# Minibinder mutations against a bacterial DUF5615 domain-containing protein

The target was a bacterial DUF5615 domain-containing protein.

Target sequence: MKLLLDENLSRRIIPQILDAYPDSSQIALLGMDSANDRQVWAYAQQNGYMLVTQDSDFNEMSVLYGHPPKVIWLKCGNQPKQMMRAIPP

Starting minibinder: QSYELVRVEAIIRGPMPDRPRMRAAGRFVVAALALDAGAVIENGRPSRLLSEEIDERRERITQRFEFRRRQ

Here is the predicted structure of the unmutated complex.
Amino acid sequence: MKLLLDENLSRRIIPQILDAYPDSSQIALLGMDSANDRQVWAYAQQNGYMLVTQDSDFNEMSVLYGHPPKVIWLKCGNQPKQMMRAIPP
Amino acid sequence: QSYELVRVEAIIRGPMPDRPRMRAAGRFVVAALALDAGAVIENGRPSRLLSEEIDERRERITQRFEFRRRQ
């Protein structure tokens, strides 16, 4: 099982994740930070990634279109966005 | 205030046989994010997991963390 973190999640955790989930990555590390949601969805589907995302749009797409890809939607309360960001402020 | 309480919910969308592994993955990612935030936001002080609730019917995990507040 390999994970694809969306661009809003810290890419600094990827080395830690790779210990348990080999071949995992993050949108920015793949050079896809300009990709729209449909492109990210298709890429995850085609390459067997499980999406880990903060974006409700991927959860909505999963409800509408089903899996694959599998989706984990992380909802953080109003604080702290800094915990989840890919690049610290 | 010395601490901030942060709630994170993980909603799982996947086939029933995969959900236990997906929950484990979700918990792992949130823990990694919390540790990273502790190193960056709290000057190397660790975050602490206070509670975890698993609602299998709603495909949802709720975790609560304690973070030290930044000045």
């Amino acid at each position: 099982m390999k994970l694809l973190l969306d661009e809003n999640l810290s890419r600094r955790i990827i080395p830690q994740i790779l210990d348990a989930y080999p071949d995992s990555s993050q949108i920015a590390l793949l050079g896809m930070d300009s990709a729209n949601d449909r492109q990210v969805w298709a890429y995850a589907q085609q390459n067997g990634y499980m999406l880990v995302t903060q974006d409700s749009d991927f959860n909505e797409m999963s409800v509408l279109y089903g899996h694959p890809p599998k989706v984990i939607w992380l909802k953080c309360g109003n604080q702290p966005k800094q915990m989840m960001r890919a690049i610290p402020p | 205030q010395s601490y901030e309480l942060v709630r994170v919910e993980a909603i799982i969308r996947g086939p029933m046989p995969d959900r236990p592994r997906m929950r484990a993955a979700g918990r792992f990612v949130v823990a990694a994010l919390a540790l990273d935030a502790g190193a960056v936001i709290e000057n190397g002080r660790p975050s602490r997991l206070l509670s975890e609730e698993i609602d299998e019917r709603r495909e949802r995990i709720t975790q609560r963390f304690e973070f030290r507040r930044r000045q």

All structures and binding effects described here were predicted by computation, and none was measured.

## Trial 1: A32V

A32V, in the binder's first helix, was predicted to destabilize the complex severely. Alanine had rested against target I13, whereas the valine variant could not be placed reliably on the target. A branched side chain may have been too bulky for this spot.

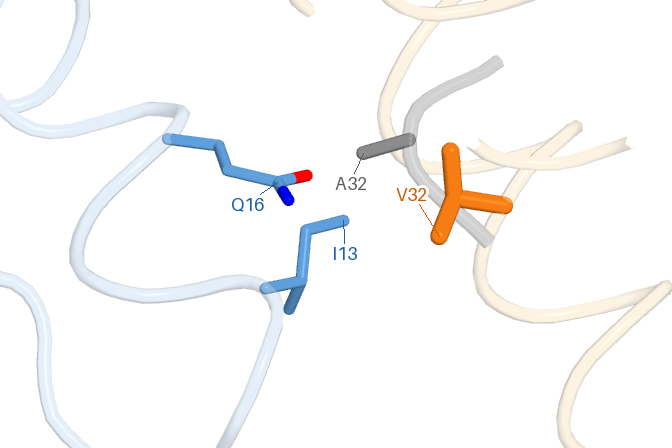
A32V, with the old side chain in gray, the new one in orange, and target I13 and Q16 in blue. In every panel, a dashed line is a polar contact in that particular model; the text counts only contacts that most of the models share.

## Trial 2: V8Q

V8Q, in the binder's first strand, was expected to hurt badly. Valine had packed against target M84, but glutamine only grazed target K75 and C76. The binder shifted, and its D36 lost a hydrogen bond to target S10. A longer, polar side chain probably suited this hydrophobic contact poorly.

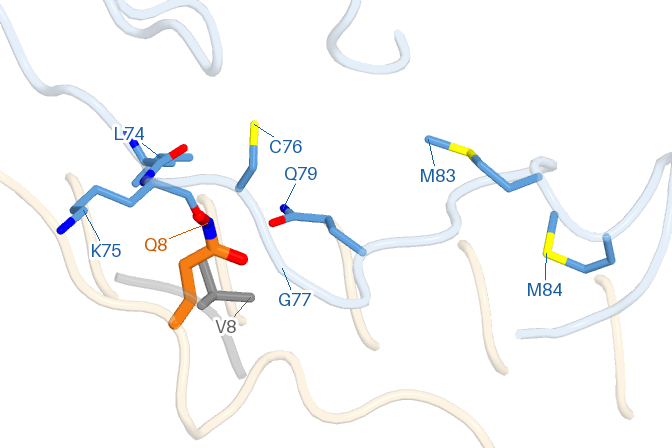
V8Q among target residues including K75, C76, M83 and M84.

## Trial 3: R13L

With R13L in its first strand, the binder was predicted to bind more weakly. Leucine kept the backbone hydrogen bond to target V71 and lay against target N59, S62 and V71, but it could not replace arginine's hydrogen bond to N59. That loss plausibly outweighed a new contact between binder A25 and target L3.

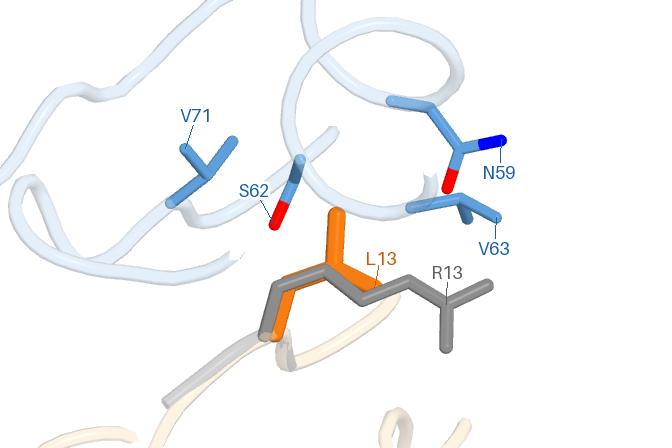
R13L beside target N59, S62, V63 and V71.

## Trial 4: I11M

The predicted effect of I11M, also in the first strand, was strongly negative. Methionine retained the backbone pairing and packing with target W73 but lost isoleucine's contact with target K75, and binder E9 lost its salt bridge to that lysine. Isoleucine, whose beta-branching favors strands, may have held this region in better order.

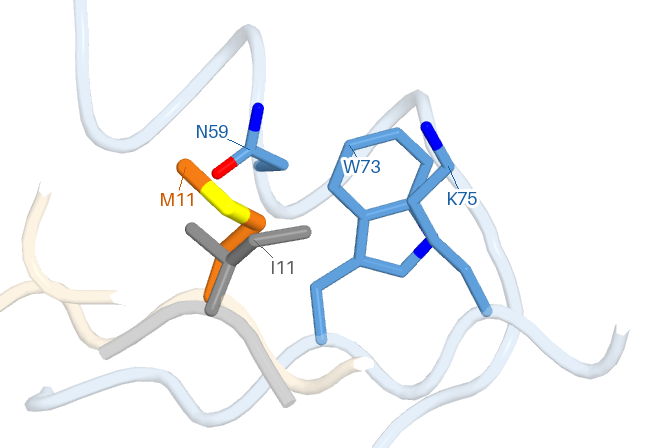
I11M with target N59, W73 and K75.

## Trial 5: R13N

R13N, in the first strand, was predicted to stabilize the complex. Asparagine gave up arginine's packing but kept the hydrogen bonds to target N59 and the V71 backbone. Binder P15 gained a backbone hydrogen bond to target K70, and binder R21 gained hydrogen bonds to target A20 and Y21. Meanwhile, binder D18 parted from target K70, and binder F28 from target Q16.

Taken with R13L, this suggested that a polar partner for N59 mattered more than bulk, and that a shorter one let neighboring segments settle favorably. R13N was carried into the parent sequence.

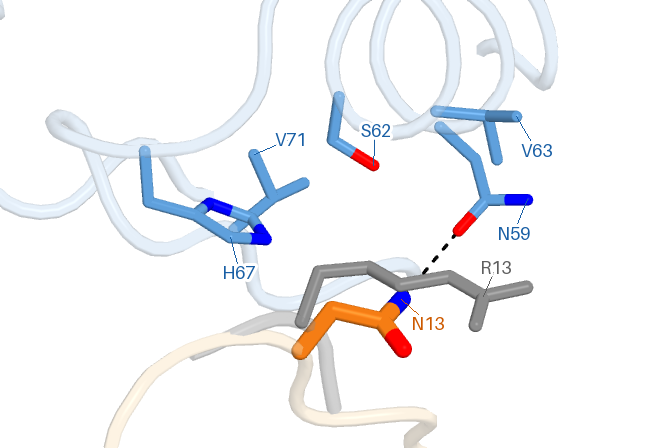
R13N near target N59, S62, H67 and V71.

## Trial 6: A32V

On the parent sequence carrying R13N, the helix mutation A32V was expected to hurt. Valine touched target I13 and Q16, as alanine had. However, the hydrogen bonds recently gained by binder P15 and R21 disappeared, while binder D18 regained its salt bridge to target K70. The added bulk may have nudged the helix enough to alter distant contacts.

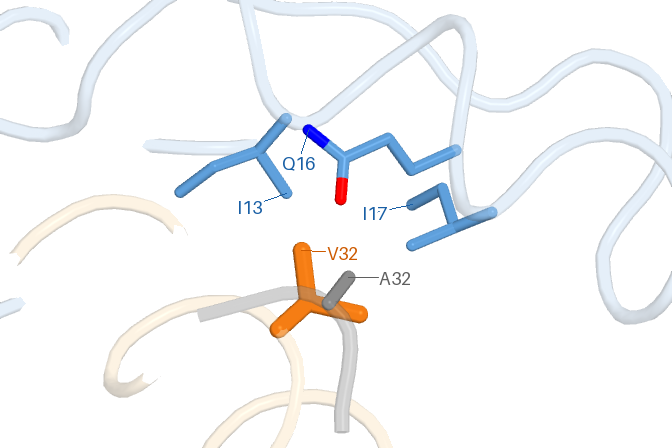
A32V beside target I13, Q16 and I17.

## Trial 7: P15T

P15T, in the loop after the first strand, was predicted to destabilize the complex greatly. Proline had nestled against target H67 and K70, whereas threonine made no lasting contact. The strand pairing also slipped: binder R7 moved from target G77 to K75, and binder E9 from target K75 to W73. Proline's rigid ring may have helped keep the strand in register.

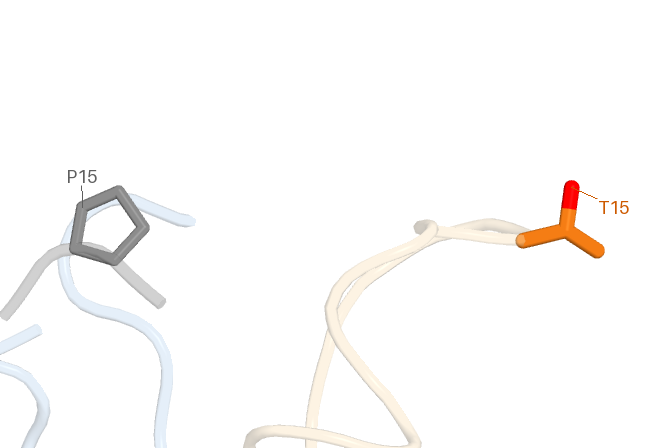
P15T, with the old binder laid onto the new pose and no target residue near enough to draw.

## Trial 8: F28H

F28H, in the first helix, left predicted binding essentially unchanged. Phenylalanine had leaned on target A20 and Y21. Histidine kept the Y21 packing and added a hydrogen bond to it, but binder R21 lost its bonds to both residues. The gains and losses apparently balanced, and the parent sequence kept F28.

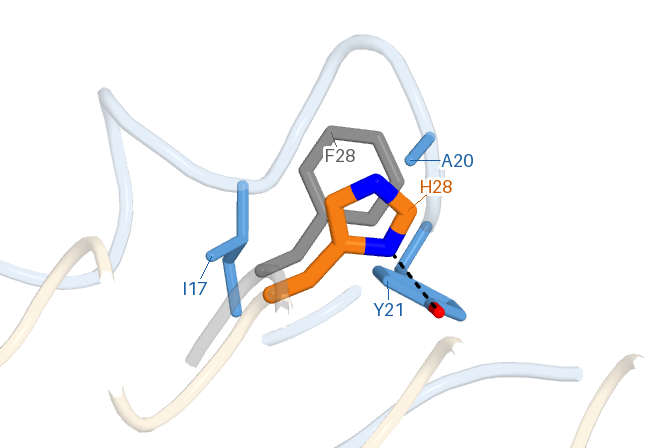
F28H with target I17, A20 and Y21.

## Trial 9: P15W

The loop variant P15W was predicted to bind far more weakly. Despite its size, tryptophan found no stable replacement for proline's contacts with target H67 and K70. The binder moved, and its R7 and E9 lost their backbone pairing with target G77 and K75. As with threonine, a change in loop shape seemed to spread along the strand.

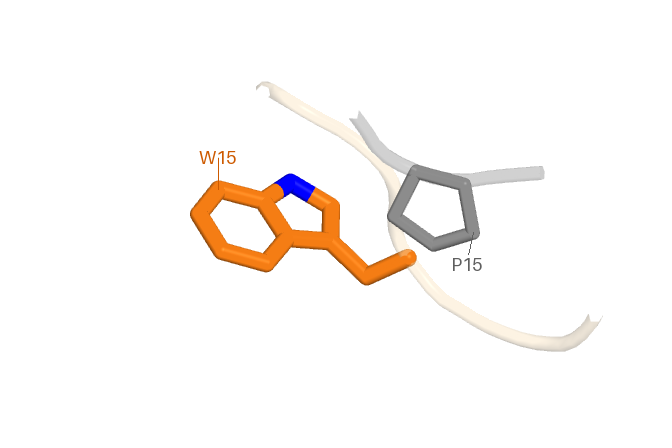
P15W, with the old binder overlaid on the new pose and no target residue within drawing distance.

## Trial 10: A32L

A32L, in the first helix, had a strongly negative predicted effect. Alanine had fitted against target I13 and Q16, but leucine yielded no dependable binding arrangement. Together with both valine trials, this suggested that the helix approached the target too closely here to accept a larger side chain.

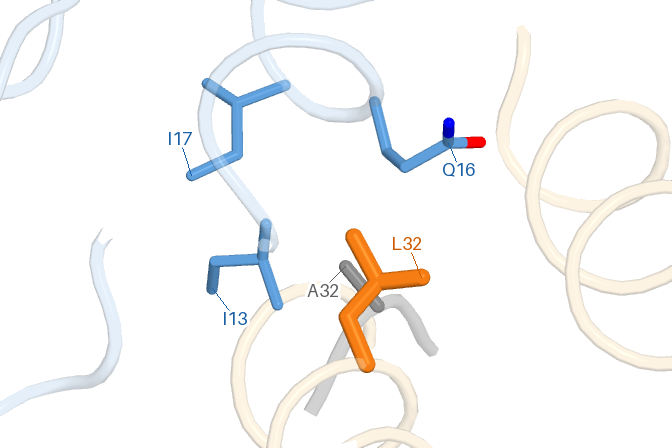
A32L near target I13, Q16 and I17.

## Trial 11: P15Q

The loop mutation P15Q was expected to hurt severely. Proline had contacted target H67 and K70, while the glutamine complex was too uncertain to interpret. Small polar, aromatic and longer polar replacements had all fared badly, pointing to proline's own geometry as the likely requirement.

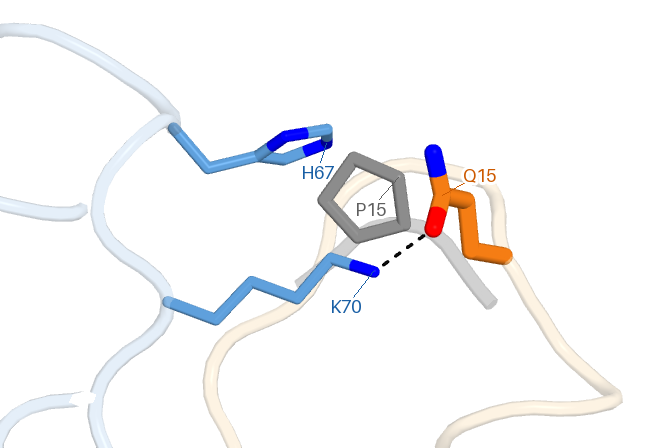
P15Q beside target H67 and K70.

## Trial 12: I11M

Repeated alongside R13N, the strand mutation I11M was predicted to destabilize the complex substantially. Methionine preserved isoleucine's backbone bond and packing with target W73, so the local contacts did not explain the result. Farther away, binder P15 and R21 lost their hydrogen bonds to the target, perhaps reflecting a less firmly held strand.

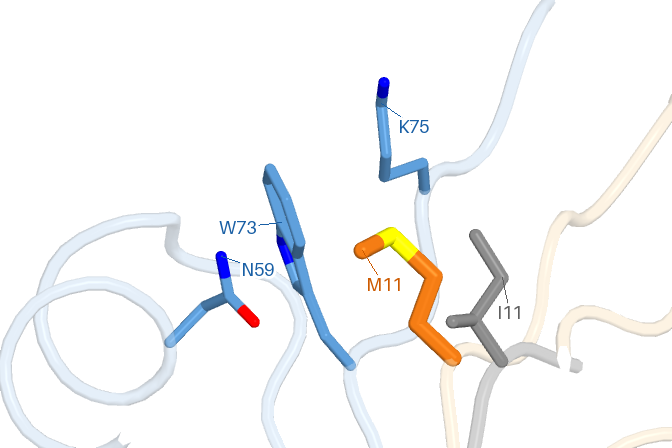
I11M near target N59, W73 and K75.

## Trial 13: E9N

With E9N in its first strand, the binder was predicted to bind much more weakly. Glutamate had held target K75 through both backbone pairing and a salt bridge, and no trustworthy placement emerged for the variant. Shorter and uncharged, asparagine could not form that bridge, which may have helped align the strands.

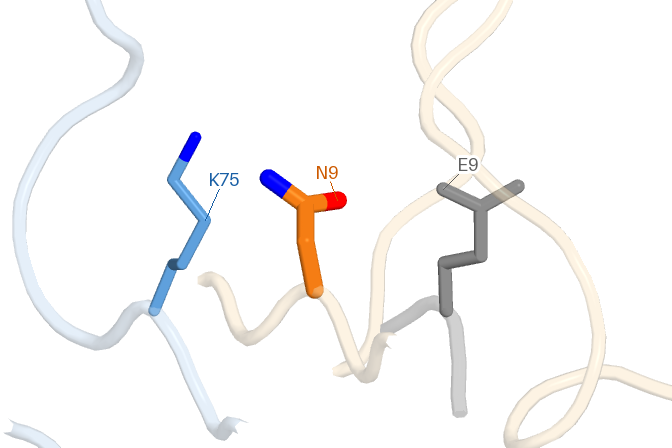
E9N with target K75.

## Trial 14: I12W

For I12W, in the same strand, the predicted effect was sharply negative. Tryptophan kept isoleucine's contact with target I72 and also reached target M50. Yet binder N13 lost its backbone bond to target V71, and binder M22 and V29 came away from target K70 and L74, respectively. The large ring probably wedged the surrounding surfaces apart.

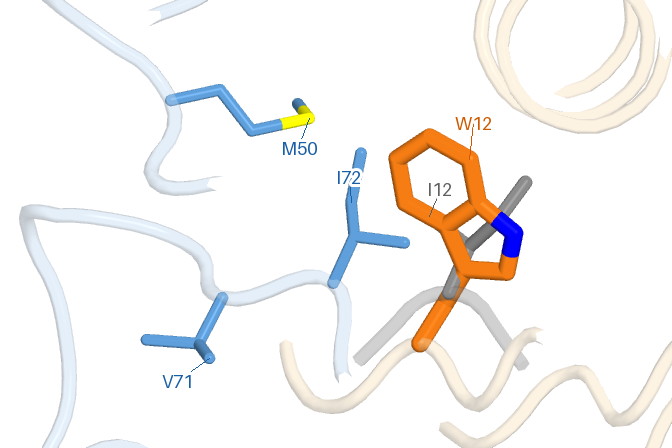
I12W beside target M50, V71 and I72.

## Trial 15: I11E

The strand mutation I11E was expected to hurt considerably. Glutamate kept the interactions with target W73 and formed a salt bridge to target K75, but binder E9 lost its own bridge to that lysine. The binder also shifted, separating its R7 from target G77 and its I12 from target I72. The acids may have competed for K75, and glutamate, like methionine, lacked isoleucine's beta-branching.

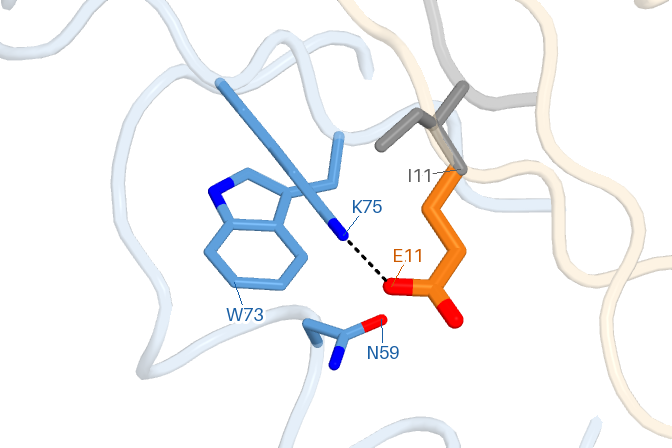
I11E with target N59, W73 and K75.

## Trial 16: D36E

With D36E in its first helix, the binder was predicted to bind more tightly. Glutamate retained the packing and salt bridge with target R12 and exchanged a hydrogen bond to target S10 for one to target Q16. Binder N13 gained a hydrogen bond to target S62, and binder D18 recovered its bridge to target K70, although binder P15 and R21 lost their hydrogen bonds.

Glutamate's longer reach and greater preference for helices could both have contributed. D36E joined R13N in the parent sequence.

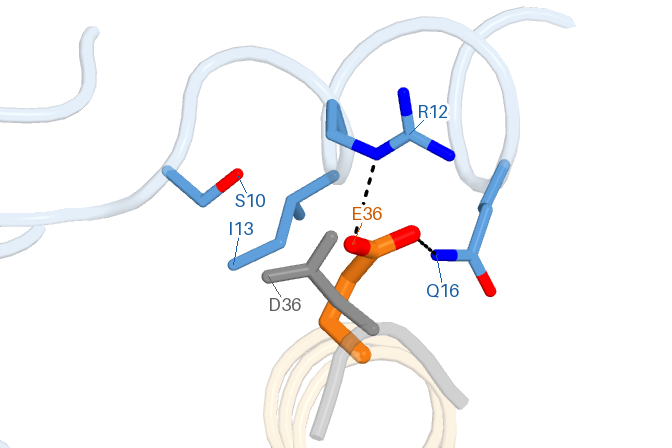
D36E among target S10, R12, I13 and Q16.

## Trial 17: R7I

R7I, in the first strand, was predicted to destabilize the complex severely. Arginine had paired with target G77 through its backbone, and the isoleucine variant had no credible bound structure. Since isoleucine could in principle make the same bond, the contacts left this outcome unexplained.

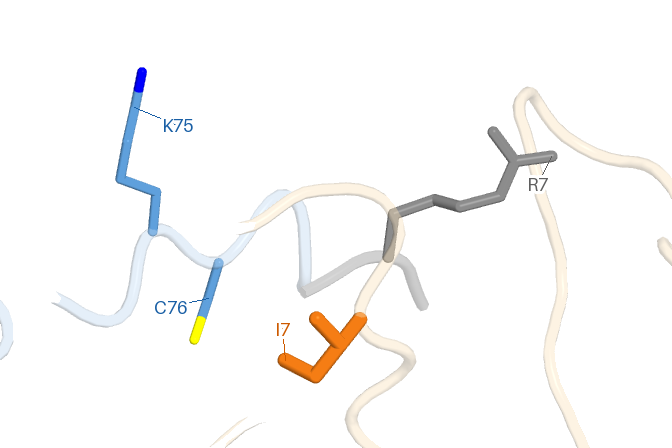
R7I near target K75 and C76, with the variant laid onto the earlier design's pose.

## The design with R13N and D36E

The best design carried R13N and D36E and was predicted to bind far more tightly than the starting minibinder, with a confidently modelled interface.

Final sequence: QSYELVRVEAIINGPMPDRPRMRAAGRFVVAALALEAGAVIENGRPSRLLSEEIDERRERITQRFEFRRRQ

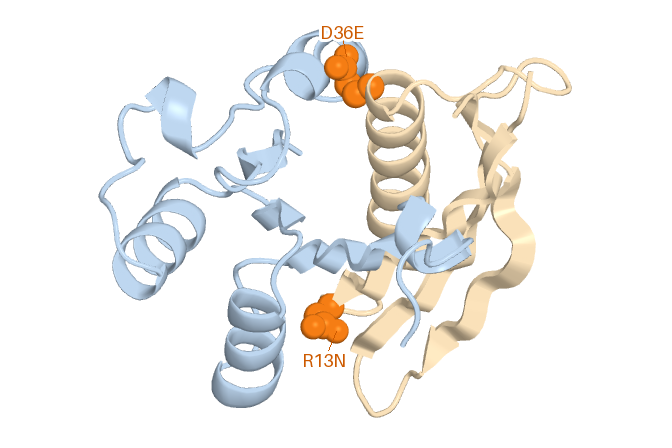
The whole final complex, with the target in pale blue, the binder in pale orange, and the side chains changed by R13N and D36E as orange spheres.

## What this target wanted from a binder

The predictions favored a binder strand whose residues 7, 9, 11 and 13 paired through their backbones with target G77, K75, W73 and V71. Along it, they preferred beta-branched hydrophobic side chains at 8, 11 and 12, glutamate at 9 for target K75, and a short polar residue at 13 for target N59 and S62. Arginine was preferred to isoleucine at 7, and proline at 15 outperformed every replacement tried.

On the binder's helix, the predictions favored alanine at 32 against target I13 and Q16, and glutamate at 36 reaching target R12 and Q16. Position 28 accepted either phenylalanine or histidine against target Y21.

The predictions argued against added bulk at binder positions 12 and 32, long flexible side chains at 8 and 11, and removal of the charge at 9 or the side-chain hydrogen bonding at 13. New contacts were not expected to help when they came at the cost of the existing strand pairing.